Client: A glutamate on a helix of the hydrogenase-1 expression protein HyaE, from Rhodobacterales, sits against my nanobody's CDR2 loop. What does the site around it want from a binder?

The target sequence: MTHPLVTRLTEEFGFPAFDDRVAFDAWRDRPGVQVAFVPGDAARNLETPDVAVILPELHMTFQRAFVVCVVGDGIERELRNETGVLKTPSLIFFRDGICLGGIARVRDWDDYMARIPRFLAARPAAEAPAVPTPAA

The starting nanobody: QVQLQESGGGLVQAGGSLRLSCAASGFSFRNYFMGWYRQAPGKEREFVAAIMWRGSTLYADSVKGRFTISRDNAKNTVYLQMNSLKPEDTAVYYCAAGRRPFSKRWDYWGQGTQVTVSS

Co-folded model of the target and the binder:
Amino acid sequence: MTHPLVTRLTEEFGFPAFDDRVAFDAWRDRPGVQVAFVPGDAARNLETPDVAVILPELHMTFQRAFVVCVVGDGIERELRNETGVLKTPSLIFFRDGICLGGIARVRDWDDYMARIPRFLAARPAAEAPAVPTPAA
Amino acid sequence: QVQLQESGGGLVQAGGSLRLSCAASGFSFRNYFMGWYRQAPGKEREFVAAIMWRGSTLYADSVKGRFTISRDNAKNTVYLQMNSLKPEDTAVYYCAAGRRPFSKRWDYWGQGTQVTVSS
């Protein structure tokens, strides 16, 4: 059963949801930065509602510099295993179809502000630069 | 010591407006979600509205389109603008602050301010 705050992401903010791997891959394998929200089992993952309300805030804060989707139960396990972002709820970052890593569990504002700019600046190759911490 | 102090409640006729304020101190305001709840006599406390760090909002269906939550991080204050008030909005309104209020609990609560909407 999907938590109402997760459903809000699709219904109110228009973020696509994917329960089919082919559809997810086609959406992800585009230029730019994609963020996949992996809610996990909402009945067992008590942090899922907080990440679900935070996600639109992050999207606005970074001036929509990434696109967002919600990952459905049908592909969630496979995606977690392939990316190594095992704990849920999580945000998994991709650039040009290449996984950059993720942020598992709910974090404080300062943590997101430190981590997300590094993903936005990261390159898929081994030469990805260190991203400076944003000024407070 | 953490304090949340509501103000702006009172008596208003149906169709009228009120603006509630909640002044916060004793914690890092910009790092907290802020919210408003209300409790009518004999009823359980119910969610009204919440505002995230930078201004994303969430409303109960019963107040959507009539109430607006806002925050001023420079003044450590959250507001609730209440328009088109109905007798059903009569309640004690409470300000709340939380770091993870939707997965855990709201960490801090105000003392409440009475709103009474007459027919």

Consultant: That is target E57, numbering each chain sequentially rather than by an antibody scheme. Every structure and effect here comes from computational prediction, not measurement. Each variant is compared with the baseline, the best design so far.

Client: Binder W53, in CDR2, rests against target I54, E57, W109 and Y112. Can W53Y be regarded as beneficial?

Consultant: No, it is predicted to be detrimental. No reliable pose emerges, but tyrosine's smaller ring probably covers less of this largely hydrophobic patch.

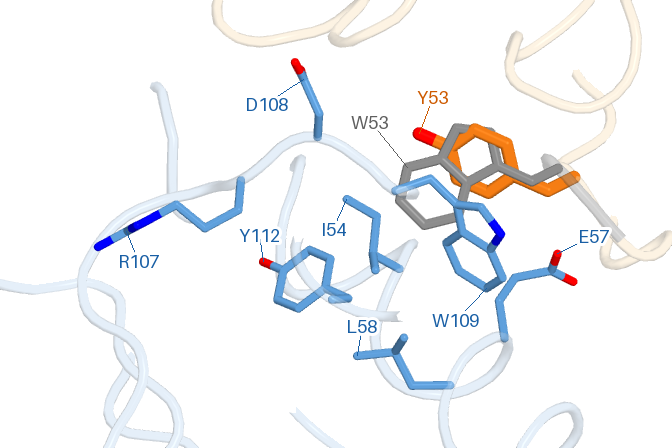
W53Y near target I54, E57, W109 and Y112, with the old side chain gray, the new one orange and target residues blue. Throughout, dashed lines are the polar contacts of just the one model drawn; the text follows the consensus of the predictions, so the two can differ.

Client: In CDR3, S103 touches target L46 and E47 and makes backbone and side-chain hydrogen bonds to D50. Does S103G make a better or a worse binder?

Consultant: A far worse one, as modelled, with no dependable placement. Glycine removes the hydroxyl and may also loosen the loop.

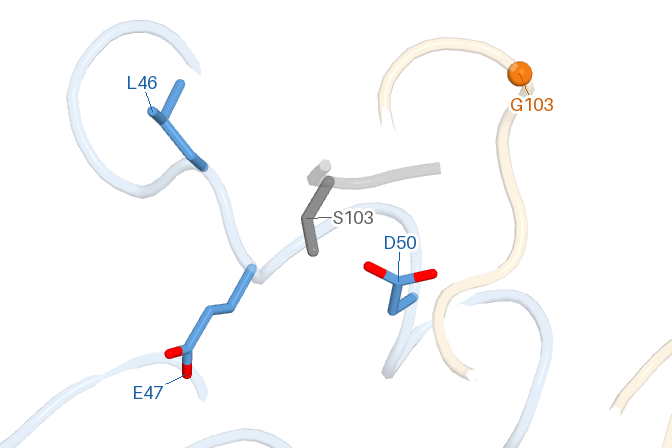
S103G, laid onto the earlier design's pose, beside target L46, E47 and D50.

Client: Its neighbour F102 contacts target L5, P49, D50 and V53, with a backbone hydrogen bond to D50. Assuming F102T were built, would it beat the baseline?

Consultant: Probably not; it is expected to fall short. Its contacts are uncertain, but threonine seems too small to replace the ring.

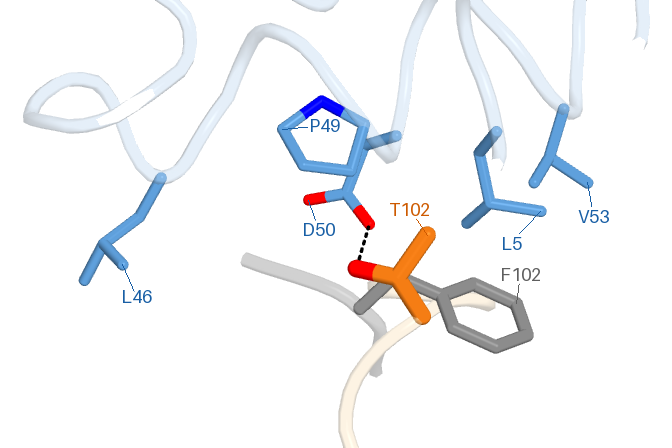
F102T among target L5, P49, D50 and V53.

Client: I'm deciding whether to order F102K, which replaces the same ring. Does it bind better or worse?

Consultant: Worse; predicted binding drops sharply, and the pose is unresolved. Lysine has length, but like threonine it lacks the broad nonpolar face this patch apparently prefers.

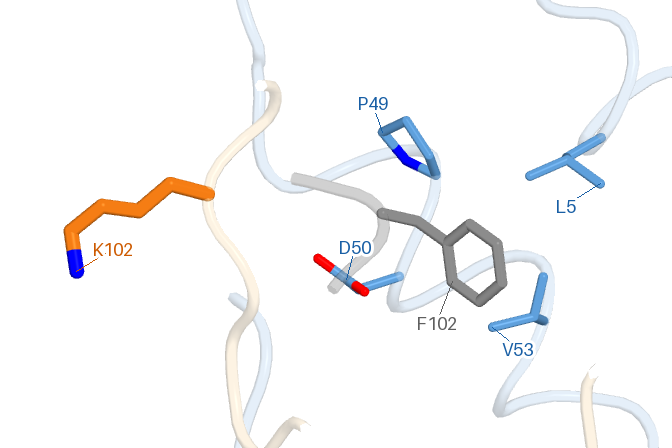
F102K, laid onto the earlier design's pose, among target L5, P49, D50 and V53.

Client: Suppose S103T replaced the serine bonded to target D50. What would happen to binding?

Consultant: It would probably weaken, by the prediction, which gives no trustworthy geometry. The hydroxyl survives, so the added methyl may crowd a tight spot.

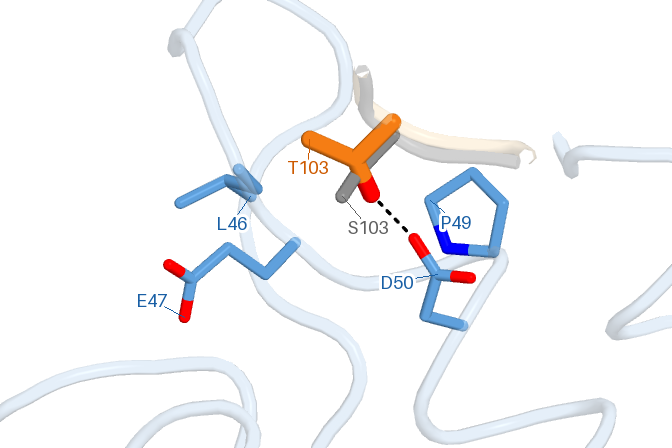
S103T beside target L46, E47, P49 and D50.

Client: M52, in CDR2, leans on target V53. Can M52W be considered beneficial?

Consultant: No, it is computed to be strongly detrimental. The binder finds no convincing position, perhaps because a rigid indole cannot fit where methionine does.

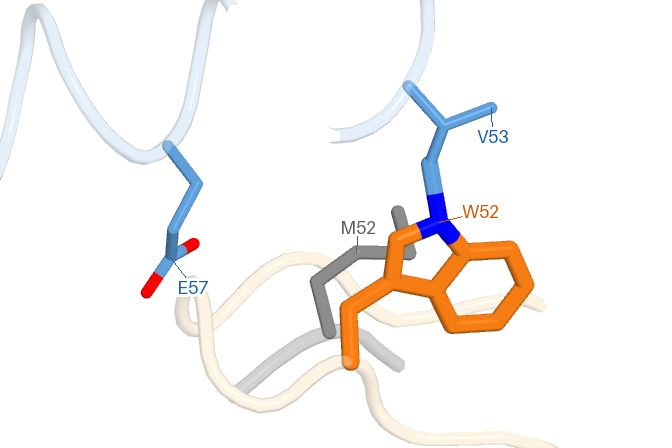
M52W near target V53 and E57.

Client: R100, in CDR3, touches target V106 and forms a salt bridge with D108. Is the binder better or worse with R100V?

Consultant: Worse, as predicted, and its placement is unclear. Valine cannot pair with aspartate, so the lost charge is a likely cause.

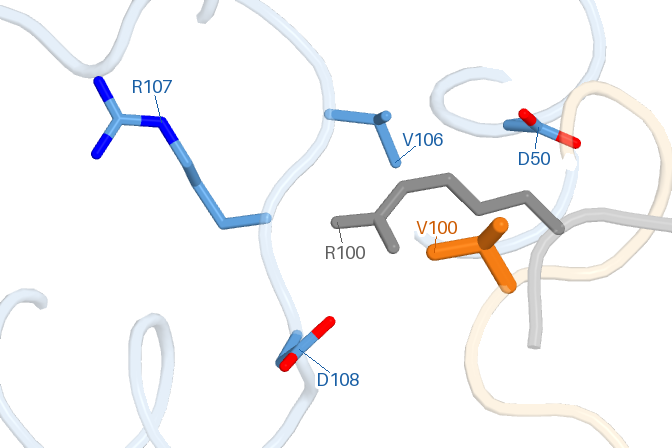
R100V near target V106, R107 and D108.

Client: R54, in CDR2, lies against target E57 and W109, with a backbone hydrogen bond to E57. If built, would R54Y beat the baseline?

Consultant: Probably not; it falls short in the prediction, without a settled pose. A positive, flexible side chain may suit the acidic E57 better than a ring.

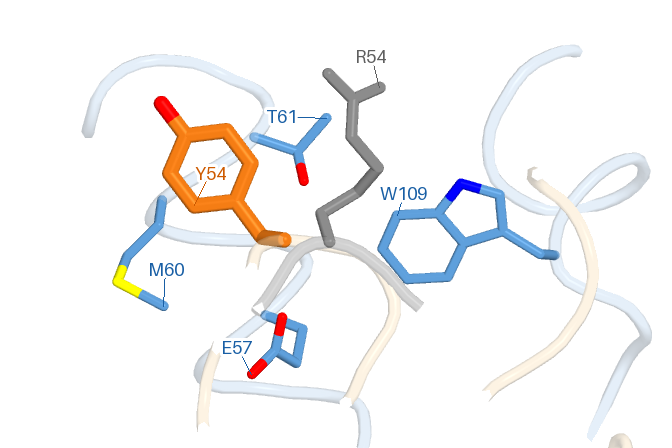
R54Y near target E57, M60, T61 and W109.

Client: S56, also in CDR2, touches target E57 and makes backbone and side-chain hydrogen bonds to it. If I order S56T, should I expect better or worse binding?

Consultant: Better; predicted binding improves, and S56T enters the baseline. Threonine keeps those interactions and also reaches target M60, so its methyl plausibly adds packing without sacrificing the hydroxyl.

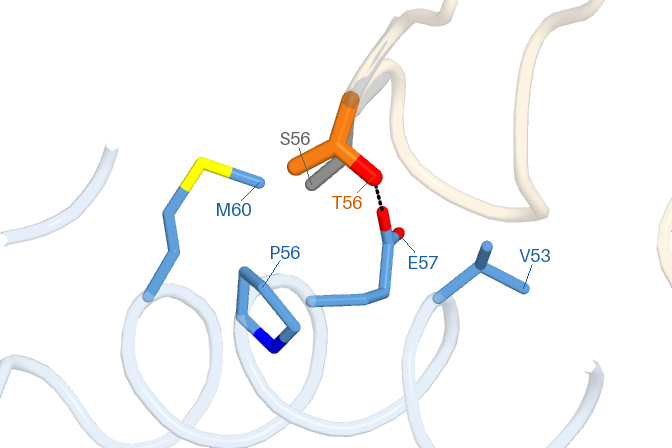
S56T beside target E57 and M60.

Client: Binder W53 now touches target I54, D108, W109 and Y112. Suppose W53Y were introduced on this baseline?

Consultant: Binding is again expected to weaken. Tyrosine makes a backbone hydrogen bond to target E57 but packs only against W109, which suggests that the indole's breadth matters.

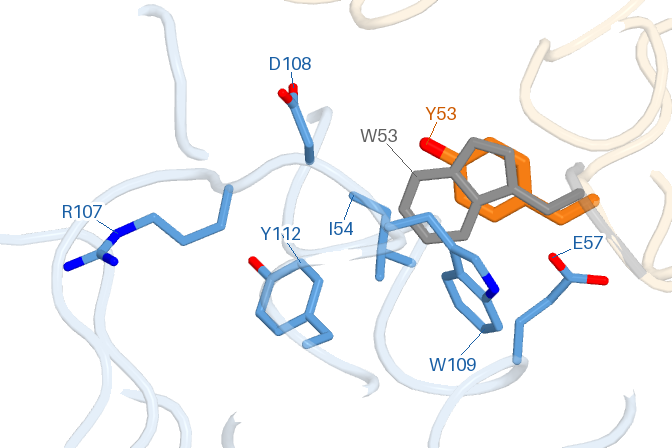
W53Y near target I54, E57, D108, W109 and Y112.

Client: Binder M52 still rests on target V53. Can M52A be regarded as beneficial here?

Consultant: No, it is modelled as detrimental. Alanine touches target E57, and binder L58 picks up V53. However, binder F33 loses target I54, and binder W53 loses target D108 and Y112. Removing the bulk seems to shift the surrounding packing unfavorably.

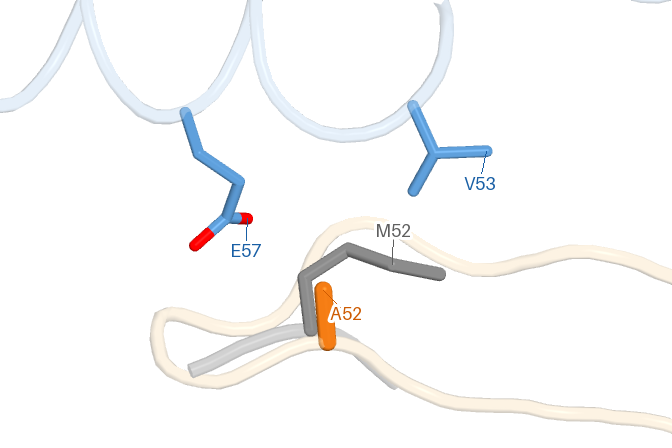
M52A near target V53 and E57.

Client: Does R54F, replacing the arginine against target E57 and W109, make a better or a worse binder?

Consultant: A far worse one in the prediction, with no credible pose. Both aromatic replacements lose, consistent with a preference for a flexible, charged side chain.

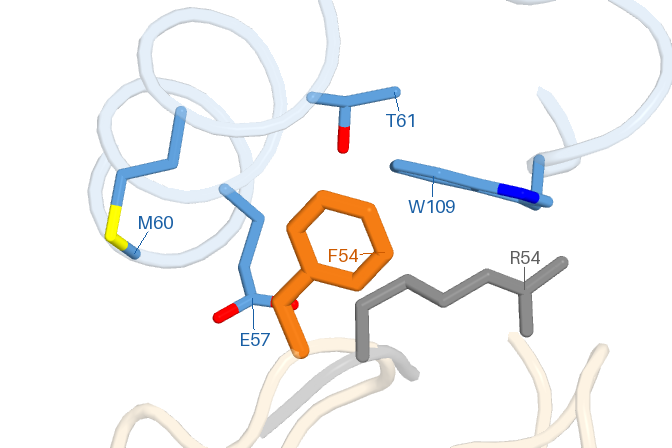
R54F near target E57, M60, T61 and W109.

Client: F33, in CDR1, contacts target V53 and I54. Assuming F33L were built, would it beat the baseline?

Consultant: Most likely, yes, by the prediction, so F33L is kept. Leucine has no consistent target contact. Binder R100 gains a hydrogen bond to the backbone of target V106, while binder W53 loses target D108 and Y112, and binder R54 loses target W109. These contacts don't readily explain the gain.

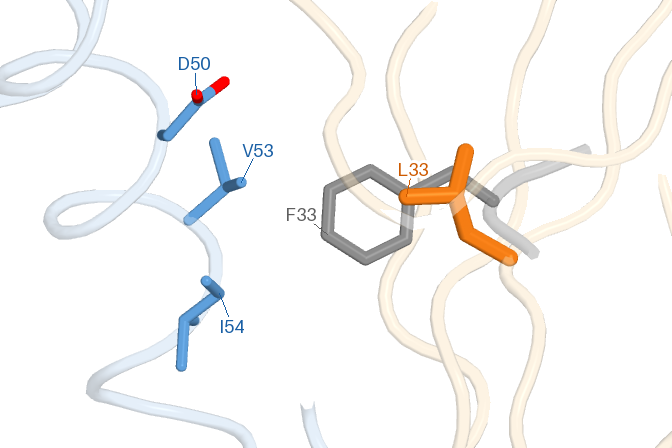
F33L near target D50, V53 and I54.

Client: P101, in CDR3, sits against target V53. I'm weighing an order for P101R. Does it bind better or worse?

Consultant: Much worse, as computed, and no firm pose remains. A long, charged side chain may be hard to accommodate against that valine.

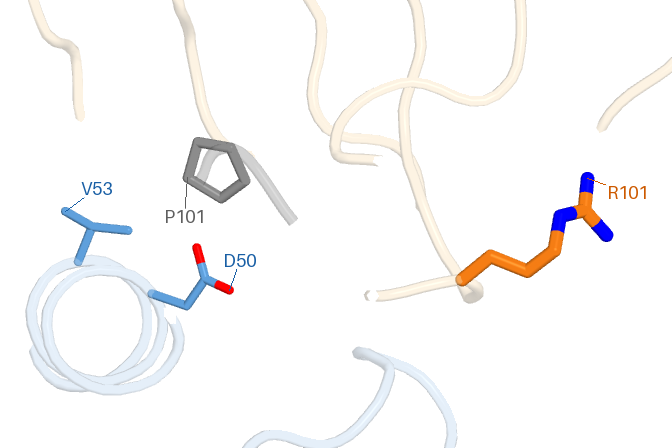
P101R, laid onto the earlier design's pose, near target D50 and V53.

Client: Suppose P101I replaced that same proline on target V53. What would happen?

Consultant: Predicted binding improves, and the mutation is carried forward. Isoleucine makes a backbone hydrogen bond to target D50. Binder R100 gains contact with target R107 but loses its hydrogen bond to V106, and binder M52 leaves target V53. Replacing proline frees a backbone NH, but arginine does that too, so a compact nonpolar side chain probably matters as well.

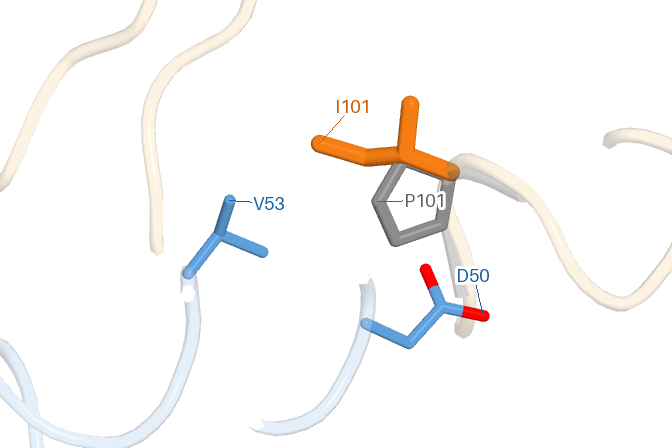
P101I near target D50 and V53.

Client: With L33 and I101 in place, binder M52 lies against target E57. Can M52A be counted as beneficial on this baseline?

Consultant: Yes, it is predicted to be beneficial, and it stays. Alanine retains the E57 contact. Binder R54 gains a hydrogen bond to target T61, binder L58 meets target L5, and binder I101 meets target V53. The same mutation loses when methionine rests on V53, so trimming it may pay only once that contact is gone.

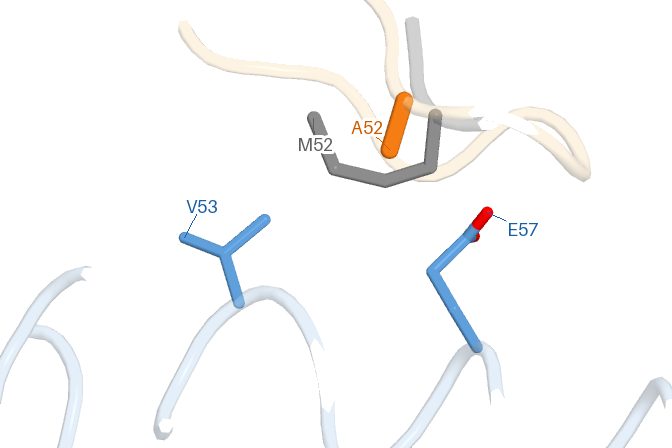
M52A beside target V53 and E57.

Client: Which design is best overall?

Consultant: The one carrying F33L, M52A, S56T and P101I. It has a confidently modelled interface and is predicted to bind far better than the start.

Its sequence: QVQLQESGGGLVQAGGSLRLSCAASGFSFRNYLMGWYRQAPGKEREFVAAIAWRGTTLYADSVKGRFTISRDNAKNTVYLQMNSLKPEDTAVYYCAAGRRIFSKRWDYWGQGTQVTVSS

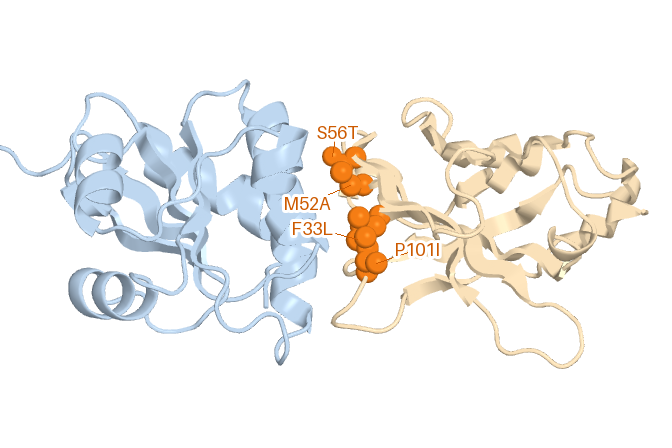
The whole final complex, with the target pale blue, the binder pale orange and the side chains changed by F33L, M52A, S56T and P101I as orange spheres.

Client: So what does this target want from a binder?

Consultant: The predictions favor polar partners for three acidic target residues, with nonpolar packing around them. Target E57 takes hydrogen bonds from CDR2, where the preferred side chains are broad W53, charged R54 and hydroxyl-bearing T56. Target D50 takes backbone hydrogen bonds from CDR3, which does best with nonpolar I101, aromatic F102 and small, polar S103. Target D108 forms salt bridges with binder R99 and R100.

In the binder, the predictions argue against tryptophan at 52, a smaller ring at 53, aromatics at 54, losing the charge at 100, positive charge at 101 or 102, and either shrinking or branching S103. They favor leucine over phenylalanine at 33, and alanine at 52 only in the design that already carries L33 and I101, so a mutation is worth reassessing when its surroundings change.